Student: The target is a toxin from Rhodopseudomonas: MARKFRLSEQAEADLNSIWRYIASADVRAANGQIDRLTEAMDLLAEAPLAGRARPEFGAQLRSFFLRGYTIFYVVTPGGIEIARVLHERMDIDPADFS

The starting antibody Fv is: VH: EVQLQESGPGLVKPSETLSLTCTVSGFSLDDDGLSWVRQPPGKGLEWLGVMLLGGKTVYNSVFKSRLTISKDNSKNQVSLKLSSVTAADTAVYYCARLFFFALVFAYWGQGTLVTVSS VL: DIVLTQSPDSLAVSLGERATINCRASESVSNGSHNDLHWFQQKPGQPPKLLIYRANIQRSGIPDRFSGSGSRTDFTLTISSLQAEDVAVYYCHQFNGGRSTFGGGTKVEIK

Backbone model:
């Protein structure tokens, strides 16, 4: 059975904000960045331990850096759940995952 | 918190104009699309139109001649006007927030019933 | 406009059994490596609730028994073990070129 990813509401809002930021200058670039991020999520669902463990932000939380963004996720029986997608320049706080 | 709330008269006479307002909070009308969708009693969902970025509107061709969608940023509102209504326009009317990253209606209002009757 | 055709129009399934709902698009809804087709659940007196978007992505909080599959023009929503709270009408939906269409809906009932 194929492993898959789920998006939290926070992760949806993060992706929508990323799209809006890039699309203000270039809609094709915005779509491309979303595609790269979601393709990475598909790969992470198949290899959940490829990301770095981040217990300082939450039990079971892992992160994966891609092209200026960090994907934060937890491993689930069916794959992964995406908690946040944050730009590299953002300060990260444990409250971002609560 | 994201919220959408439809409001307007529940009863409209045939041949008049149906006028509804969607009031939003928790996001900016300049950042996301907002769409109107209706559902006649006992029937399926019917897309009416969408307000996209930059104030651009796209309408379902069936309703295009009778339909106007507009926004008022100062009130965080998007309006729907449907002219020359008949009994066939009786429906629950919903507004929905469009997330552009996936082209999906992620959040919906509770809907408001509009009845077209003499 | 892309026409979405759902089948069946209604479906009666015993508790705990599999429910399968099909959606066929008149044109491909593929966009590169993904499919821009979405699934909604609607219970009486409630707005539609997003279950699955882009054919197979679940929201957090949606039970694992709901899954989506398919590509291009042929899509399936599966409920692996029907629960009483899953009695609802299910709609597929797409948005292309600024224009949106919905399938006609599939009513799921307990047999």
């Amino acid at each position: 059975m194929a492993r898959k990813f789920r998006l939290s509401e926070q992760a949806e809002a993060d992706l929508n904000s990323i799209w809006r930021y890039i699309a203000s200058a270039d809609v094709r670039a915005a779509n491309g960045q979303i595609d790269r991020l979601t393709e990475a999520m598909d790969l992470l669902a198949e290899a959940p331990l490829a990301g770095r463990a981040r217990p300082e932000f939450g039990a079971q939380l892992r992160s994966f850096f891609l092209r200026g963004y960090t994907i934060f996720y937890v491993v689930t029986p069916g794959g992964i759940e995406i908690a946040r997608v944050l730009h590299e320049r953002m300060d990260i706080d444990p409250a971002d995952f609560s | 918190e994201v919220q959408l709330q439809e409001s307007g008269p529940g009863l409209v006479k045939p041949s008049e104009t149906l006028s509804l307002t969607c009031t939003v909070s928790g996001f900016s009308l300049d950042d996301d699309g907002l769409s109107w969708v209706r559902q006649p009693p006992g029937k399926g969902l019917e897309w009416l139109g969408v307000m996209l970025l930059g104030g651009k509107t796209v309408y379902n061709s069936v309703f295009k001649s009778r339909l106007t969608i507009s926004k008022d940023n100062s009130k965080n509102q998007v309006s729907l006007k449907l002219s020359s209504v008949t009994a066939a326009d009786t429906a629950v009317y919903y507004c929905a927030r469009l997330f552009f990253f996936a082209l999906v209606f992620a959040y919906w209002g509770q809907g408001t019933l509009v009845t077209v009757s003499s | 406009d892309i026409v979405l055709t759902q089948s069946p129009d209604s479906l009666a399934v015993s508790l705990g059994e599999r429910a399968t709902i099909n959606c066929r698009a008149s044109e491909s809804v593929s966009n590169g490596s993904h499919n821009d087709l979405h699934w909604f659940q609607q219970k009486p007196g409630q707005p539609p609730k997003l279950l699955i978007y882009r054919a197979n992505i679940q929201r957090s909080g949606i039970p694992d028994r709901f899954s989506g599959s398919g590509s291009r023009t042929d899509f399936t929503l599966t409920i692996s073990s029907l629960q009483a709270e899953d009695v609802a009408v299910y709609y597929c939906h797409q948005f292309n070129g600024g224009r949106s269409t919905f399938g006609g809906g599939t009513k799921v009932e307990i047999k």

Tutor: Every structure and binding outcome here comes from computation, with nothing measured.

Student: Numbering each chain sequentially, what does heavy-chain T57->P + F99->Y + F101->W do?

Tutor: T57 has no steady contact. In CDR-H3, F99 rests on the target's E12 and N16, while F101 nestles among its L7, E12, L15, N16, W19 and I34. The combination is predicted to be tolerated, and the starting design stays. Both new rings keep those partners, and W101 adds a hydrogen bond to the target's E12 backbone, without a net gain.

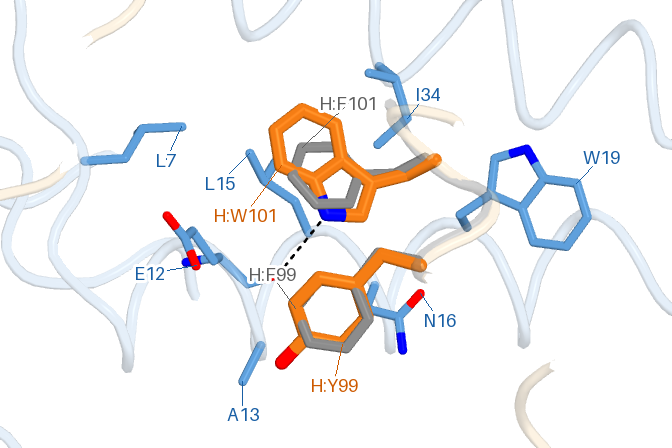
Heavy-chain F101->W and F99->Y near target E12, N16 and W19, with old side chains gray, new ones orange and target residues blue. These views use one predicted model apiece and draw its polar contacts as dashes; some don't hold up in repeat predictions, and the text doesn't count them.

Student: What about heavy-chain D30->S + light-chain I57->L + Q58->L?

Tutor: D30 makes no lasting contact. In CDR-L2, I57 lies against target F5 and L7, and Q58 hydrogen-bonds to target R6 and the L7 backbone. This set is predicted to be advantageous and becomes the best design so far. L57 keeps only F5, L58 leans on R6, and heavy-chain D31 gains a backbone hydrogen bond with target R20. Several contacts disappear, so the gain has no obvious explanation.

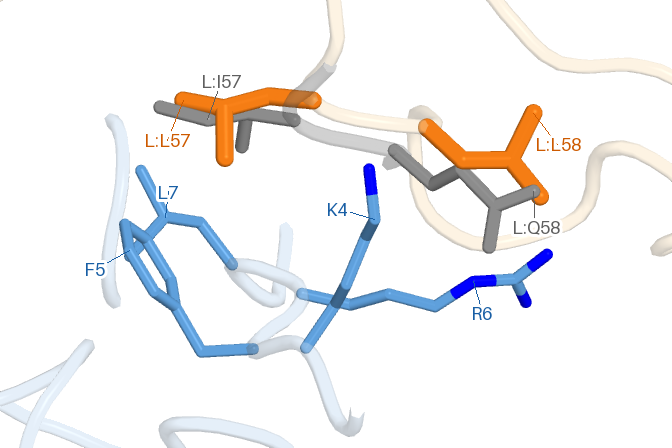
Light-chain Q58->L and I57->L beside target F5, R6 and L7.

Student: Building on that, heavy-chain L53->F + F99->R + light-chain L58->M?

Tutor: L53 touches target W19, F99 covers E12 and N16, and L58 meets R6. The prediction is strongly damaging, so none is kept. F53 adds target R20 and M58 retains R6, but R99 loses E12, and heavy-chain D32 loses its salt bridge to R20. Removing the ring at 99 may matter, though the swaps aren't separated.

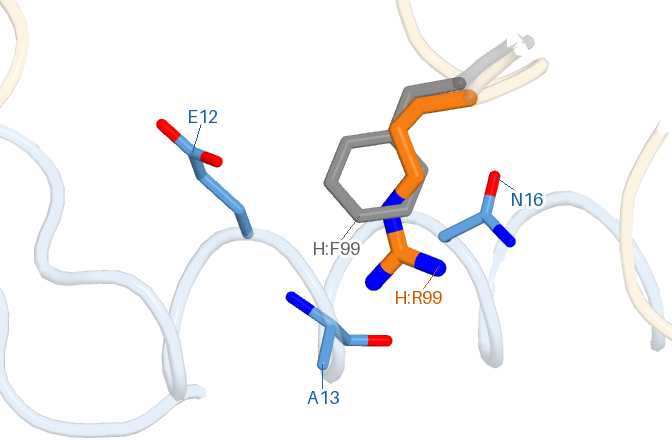
Heavy-chain F99->R near target E12, A13 and N16.

Student: And heavy-chain L34->V + G55->D + F100->S?

Tutor: Only F100 steadily engages the target, lying on W19 and making a backbone hydrogen bond with N16. These swaps are predicted to be tolerated, leaving the best design so far unchanged. S100 preserves both contacts, which suggests that a ring is dispensable here.

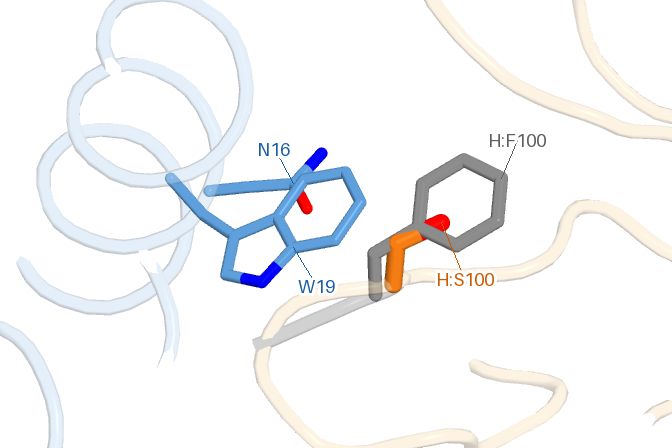
Heavy-chain F100->S beside target N16 and W19.

Student: How does light-chain N56->P + L58->Y + R59->K fare?

Tutor: N56 grazes target K4, L58 rests on R6, and R59 forms a salt bridge with E12. Together they are predicted to be very damaging and are dropped. P56 has no steady contact, Y58 adds K4, and K59 keeps the bridge, but heavy-chain F101 loses target L7 and E12. Perhaps the altered loop shifts how the antibody sits.

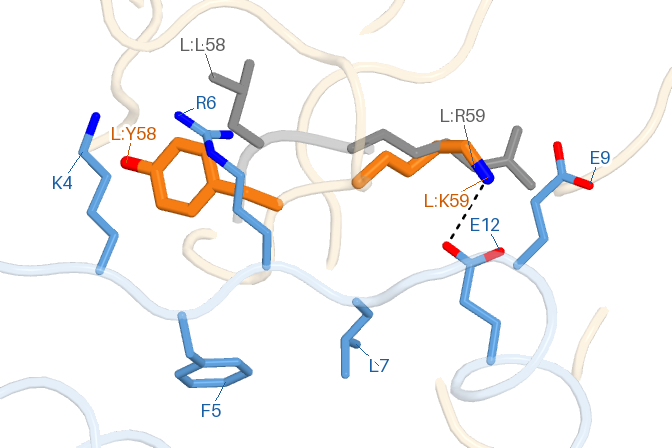
Light-chain L58->Y and R59->K near target K4, R6 and E12.

Student: What if heavy-chain F99->Y comes alone?

Tutor: F99 still lies on target E12 and N16. This swap is predicted to be advantageous, giving a new best design so far. Y99 has the same partners, so the contacts don't explain the gain, although a hydroxyl may suit these polar neighbours. The same swap came with no gain in the first design, so context seems to matter.

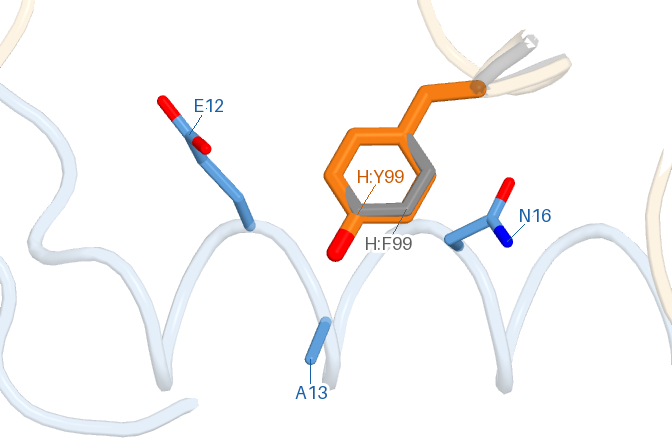
Heavy-chain F99->Y against target E12, A13 and N16.

Student: With Y99 in place, light-chain L57->P + R59->T + S60->R?

Tutor: L57 sits on target F5, R59 pairs with E12 and makes a backbone hydrogen bond with R6, and S60 skims R6, L7, S8 and E81. The design is predicted to be severely damaging, and is set aside. R60 gains a salt bridge to target E9, but P57 and T59 hardly reach their partners. One new charge pair apparently cannot replace those contacts.

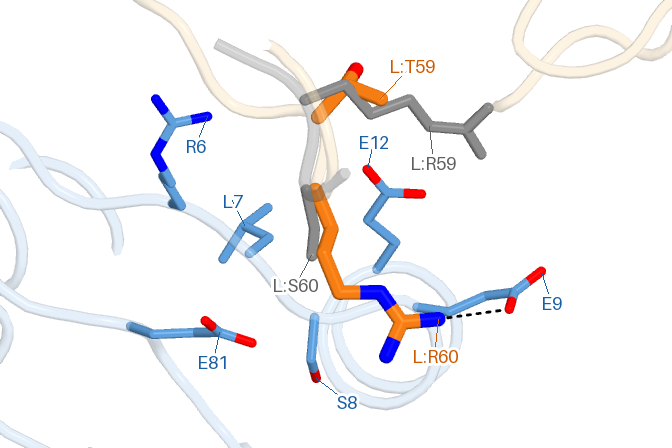
Light-chain S60->R and R59->T near target R6, E9 and E12.

Student: What happens with heavy-chain Y99->D?

Tutor: Y99 covers target E12 and N16. Aspartate is predicted to be highly damaging, so tyrosine stays. No reliable bound arrangement emerges. Plausibly, the swap both removes a broad packing surface and puts a negative charge beside the acidic E12.

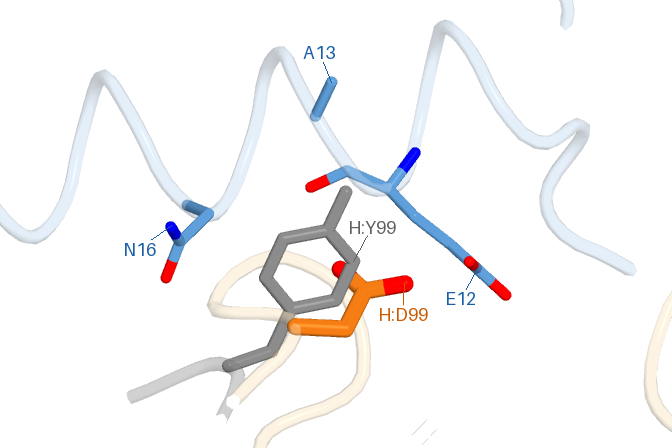
Heavy-chain Y99->D, laid onto the earlier design's pose, near target E12 and N16.

Student: And heavy-chain F101->D?

Tutor: F101 occupies the patch formed by target L7, E12, L15, N16, W19 and I34. Here the prediction is badly damaging, and F101 remains. The complex cannot be placed with confidence. A short, charged side chain would probably leave this largely hydrophobic patch unfilled and be costly to bury.

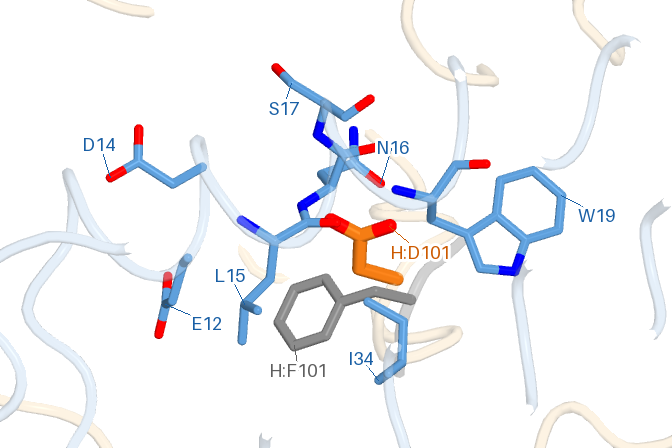
Heavy-chain F101->D, laid onto the earlier design's pose, near target L15, W19 and I34.

Student: What about heavy-chain D31->Q?

Tutor: In CDR-H1, D31 lies against target R20 and shares a backbone hydrogen bond with it. Glutamine is predicted to be tolerated, without displacing the best design so far. Q31 keeps both interactions, so a negative charge seems unnecessary here.

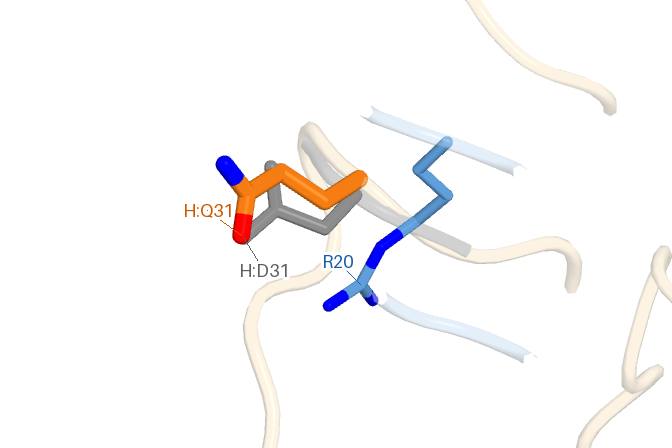
Heavy-chain D31->Q beside target R20.

Student: Then heavy-chain D31->F + Y99->F + light-chain L57->I?

Tutor: D31 meets target R20, Y99 meets E12 and N16, and L57 meets F5. This trio is predicted to be strongly damaging and is discarded. All three keep their packing partners, but F31 lacks the backbone hydrogen bond. That loss and the undoing of the favorable tyrosine swap could both contribute.

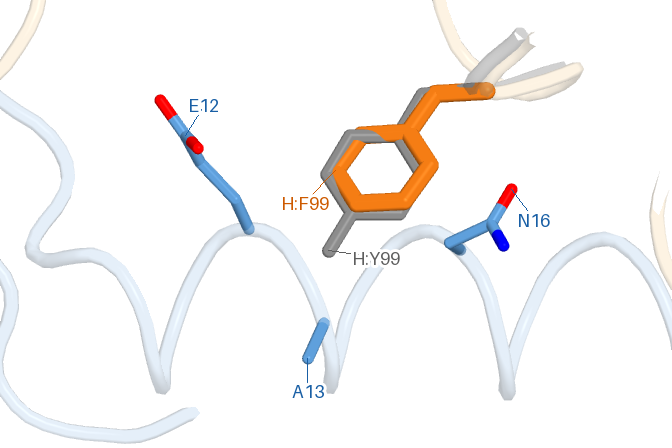
Heavy-chain Y99->F near target E12, A13 and N16.

Student: What does light-chain S60->Q do?

Tutor: S60 only brushes target R6, L7, S8 and E81. The swap is predicted to be tolerated, and is not carried forward. Q60 lies on S8 and hydrogen-bonds to E81 and the E9 backbone, while light-chain R59 loses its bond with target R6. The gains and loss may cancel.

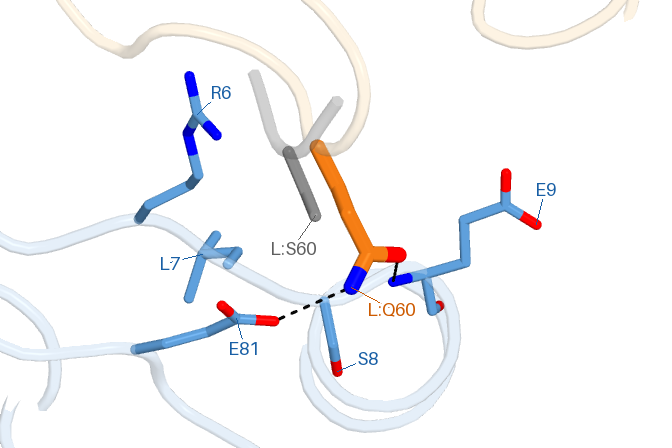
Light-chain S60->Q near target S8, E9 and E81.

Student: How about heavy-chain F100->L + light-chain L57->F + R59->L?

Tutor: F100 engages target N16 and W19, L57 touches F5, and R59 holds R6 and E12. The predicted effect is very damaging, so the best design so far stands. There is no trustworthy pose to inspect. Leucine at 59 cannot form the salt bridge to E12, making it a suspect, but the other swaps may share the blame.

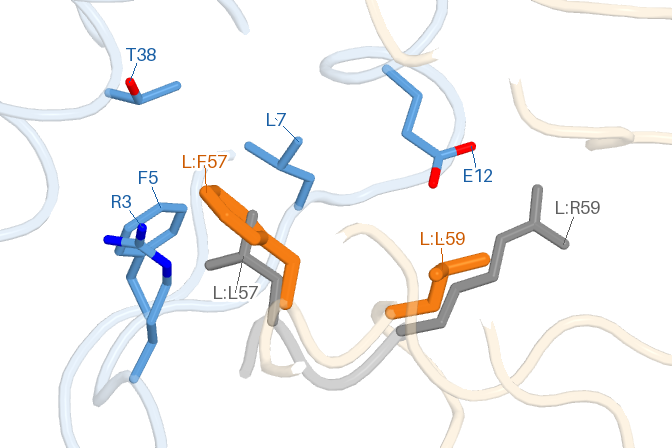
Light-chain L57->F and R59->L near target F5, L7 and E12.

Student: And heavy-chain L52->G + F101->W + light-chain G98->K?

Tutor: Neither L52 nor G98 has a steady target contact, while F101 fills the patch around target L15, W19 and I34. The combination is predicted to be advantageous and becomes the best design so far. W101 retains the packing and hydrogen-bonds to the target's E12 backbone, and heavy-chain Y99 gains target A13, though some light-chain contacts vanish. G52 and K98 make no steady contact. Tryptophan's ring NH could help, but it also appeared in the first design without a gain, so it can't take sole credit.

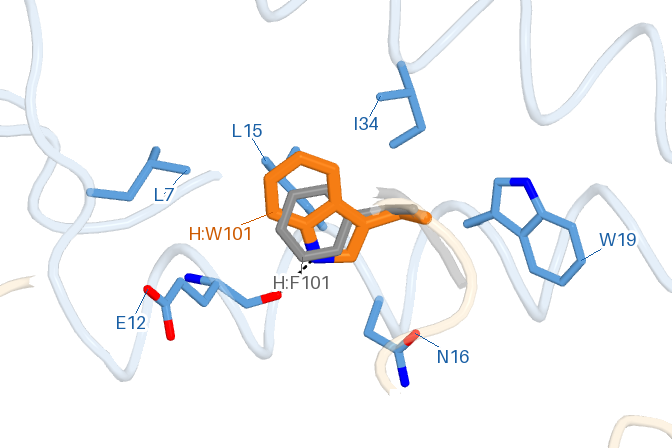
Heavy-chain F101->W among target L7, E12, L15, N16, W19 and I34.

Student: From there, heavy-chain Y99->R + light-chain L58->S + R59->F?

Tutor: Y99 spans target E12, A13 and N16, L58 rests on R6, and R59 holds R6 and E12. These swaps are predicted to be severely damaging and are not kept. R99 forms a salt bridge with E12, but S58 and F59 only graze R6. The new bridge probably cannot make up for the lost ring and the loosened light-chain hold.

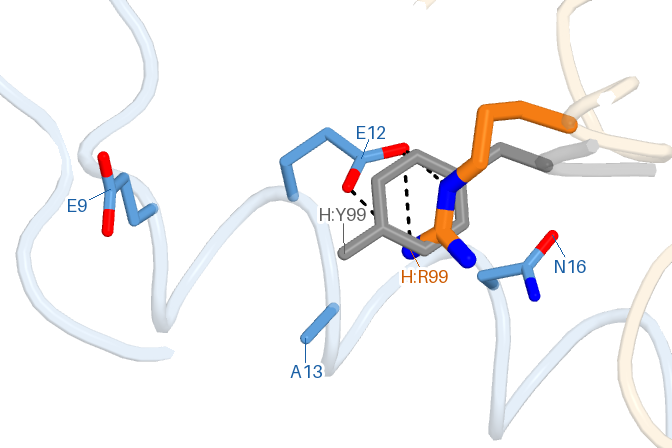
Heavy-chain Y99->R near target E12, A13 and N16.

Student: Which design is best overall?

Tutor: The one carrying heavy-chain D30->S + L52->G + F99->Y + F101->W and light-chain I57->L + Q58->L + G98->K. It has a confidently modelled interface and is predicted to bind far better than the start.

Its sequence is: VH: EVQLQESGPGLVKPSETLSLTCTVSGFSLSDDGLSWVRQPPGKGLEWLGVMGLGGKTVYNSVFKSRLTISKDNSKNQVSLKLSSVTAADTAVYYCARLYFWALVFAYWGQGTLVTVSS VL: DIVLTQSPDSLAVSLGERATINCRASESVSNGSHNDLHWFQQKPGQPPKLLIYRANLLRSGIPDRFSGSGSRTDFTLTISSLQAEDVAVYYCHQFNGKRSTFGGGTKVEIK

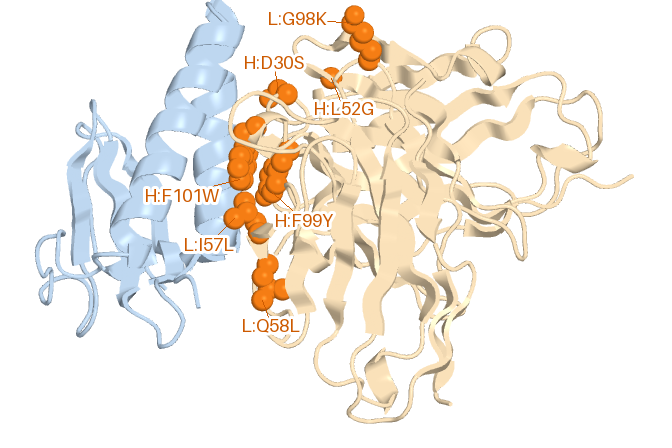
The whole final complex, with the target pale blue, the binder pale orange and side chains that differ from the start as orange spheres.

Student: So what does this target want from a binder?

Tutor: The predictions favor a large aromatic at heavy-chain 101, filling the patch around target L7, L15, W19 and I34, and tyrosine at heavy-chain 99, over target E12 and N16. On the light chain, they favor R59 paired with target E12, and leucines at 57 and 58 along target F5 and R6, though those positions changed only in groups. Heavy-chain 31 and 100 and light-chain 60 accept the neutral polar replacements tried.

The predictions argue most clearly against aspartate at heavy-chain 99 or 101. Every combination with arginine at heavy-chain 99, proline in CDR-L2 or a replacement for light-chain R59 also fares much worse, even when a new salt bridge appears.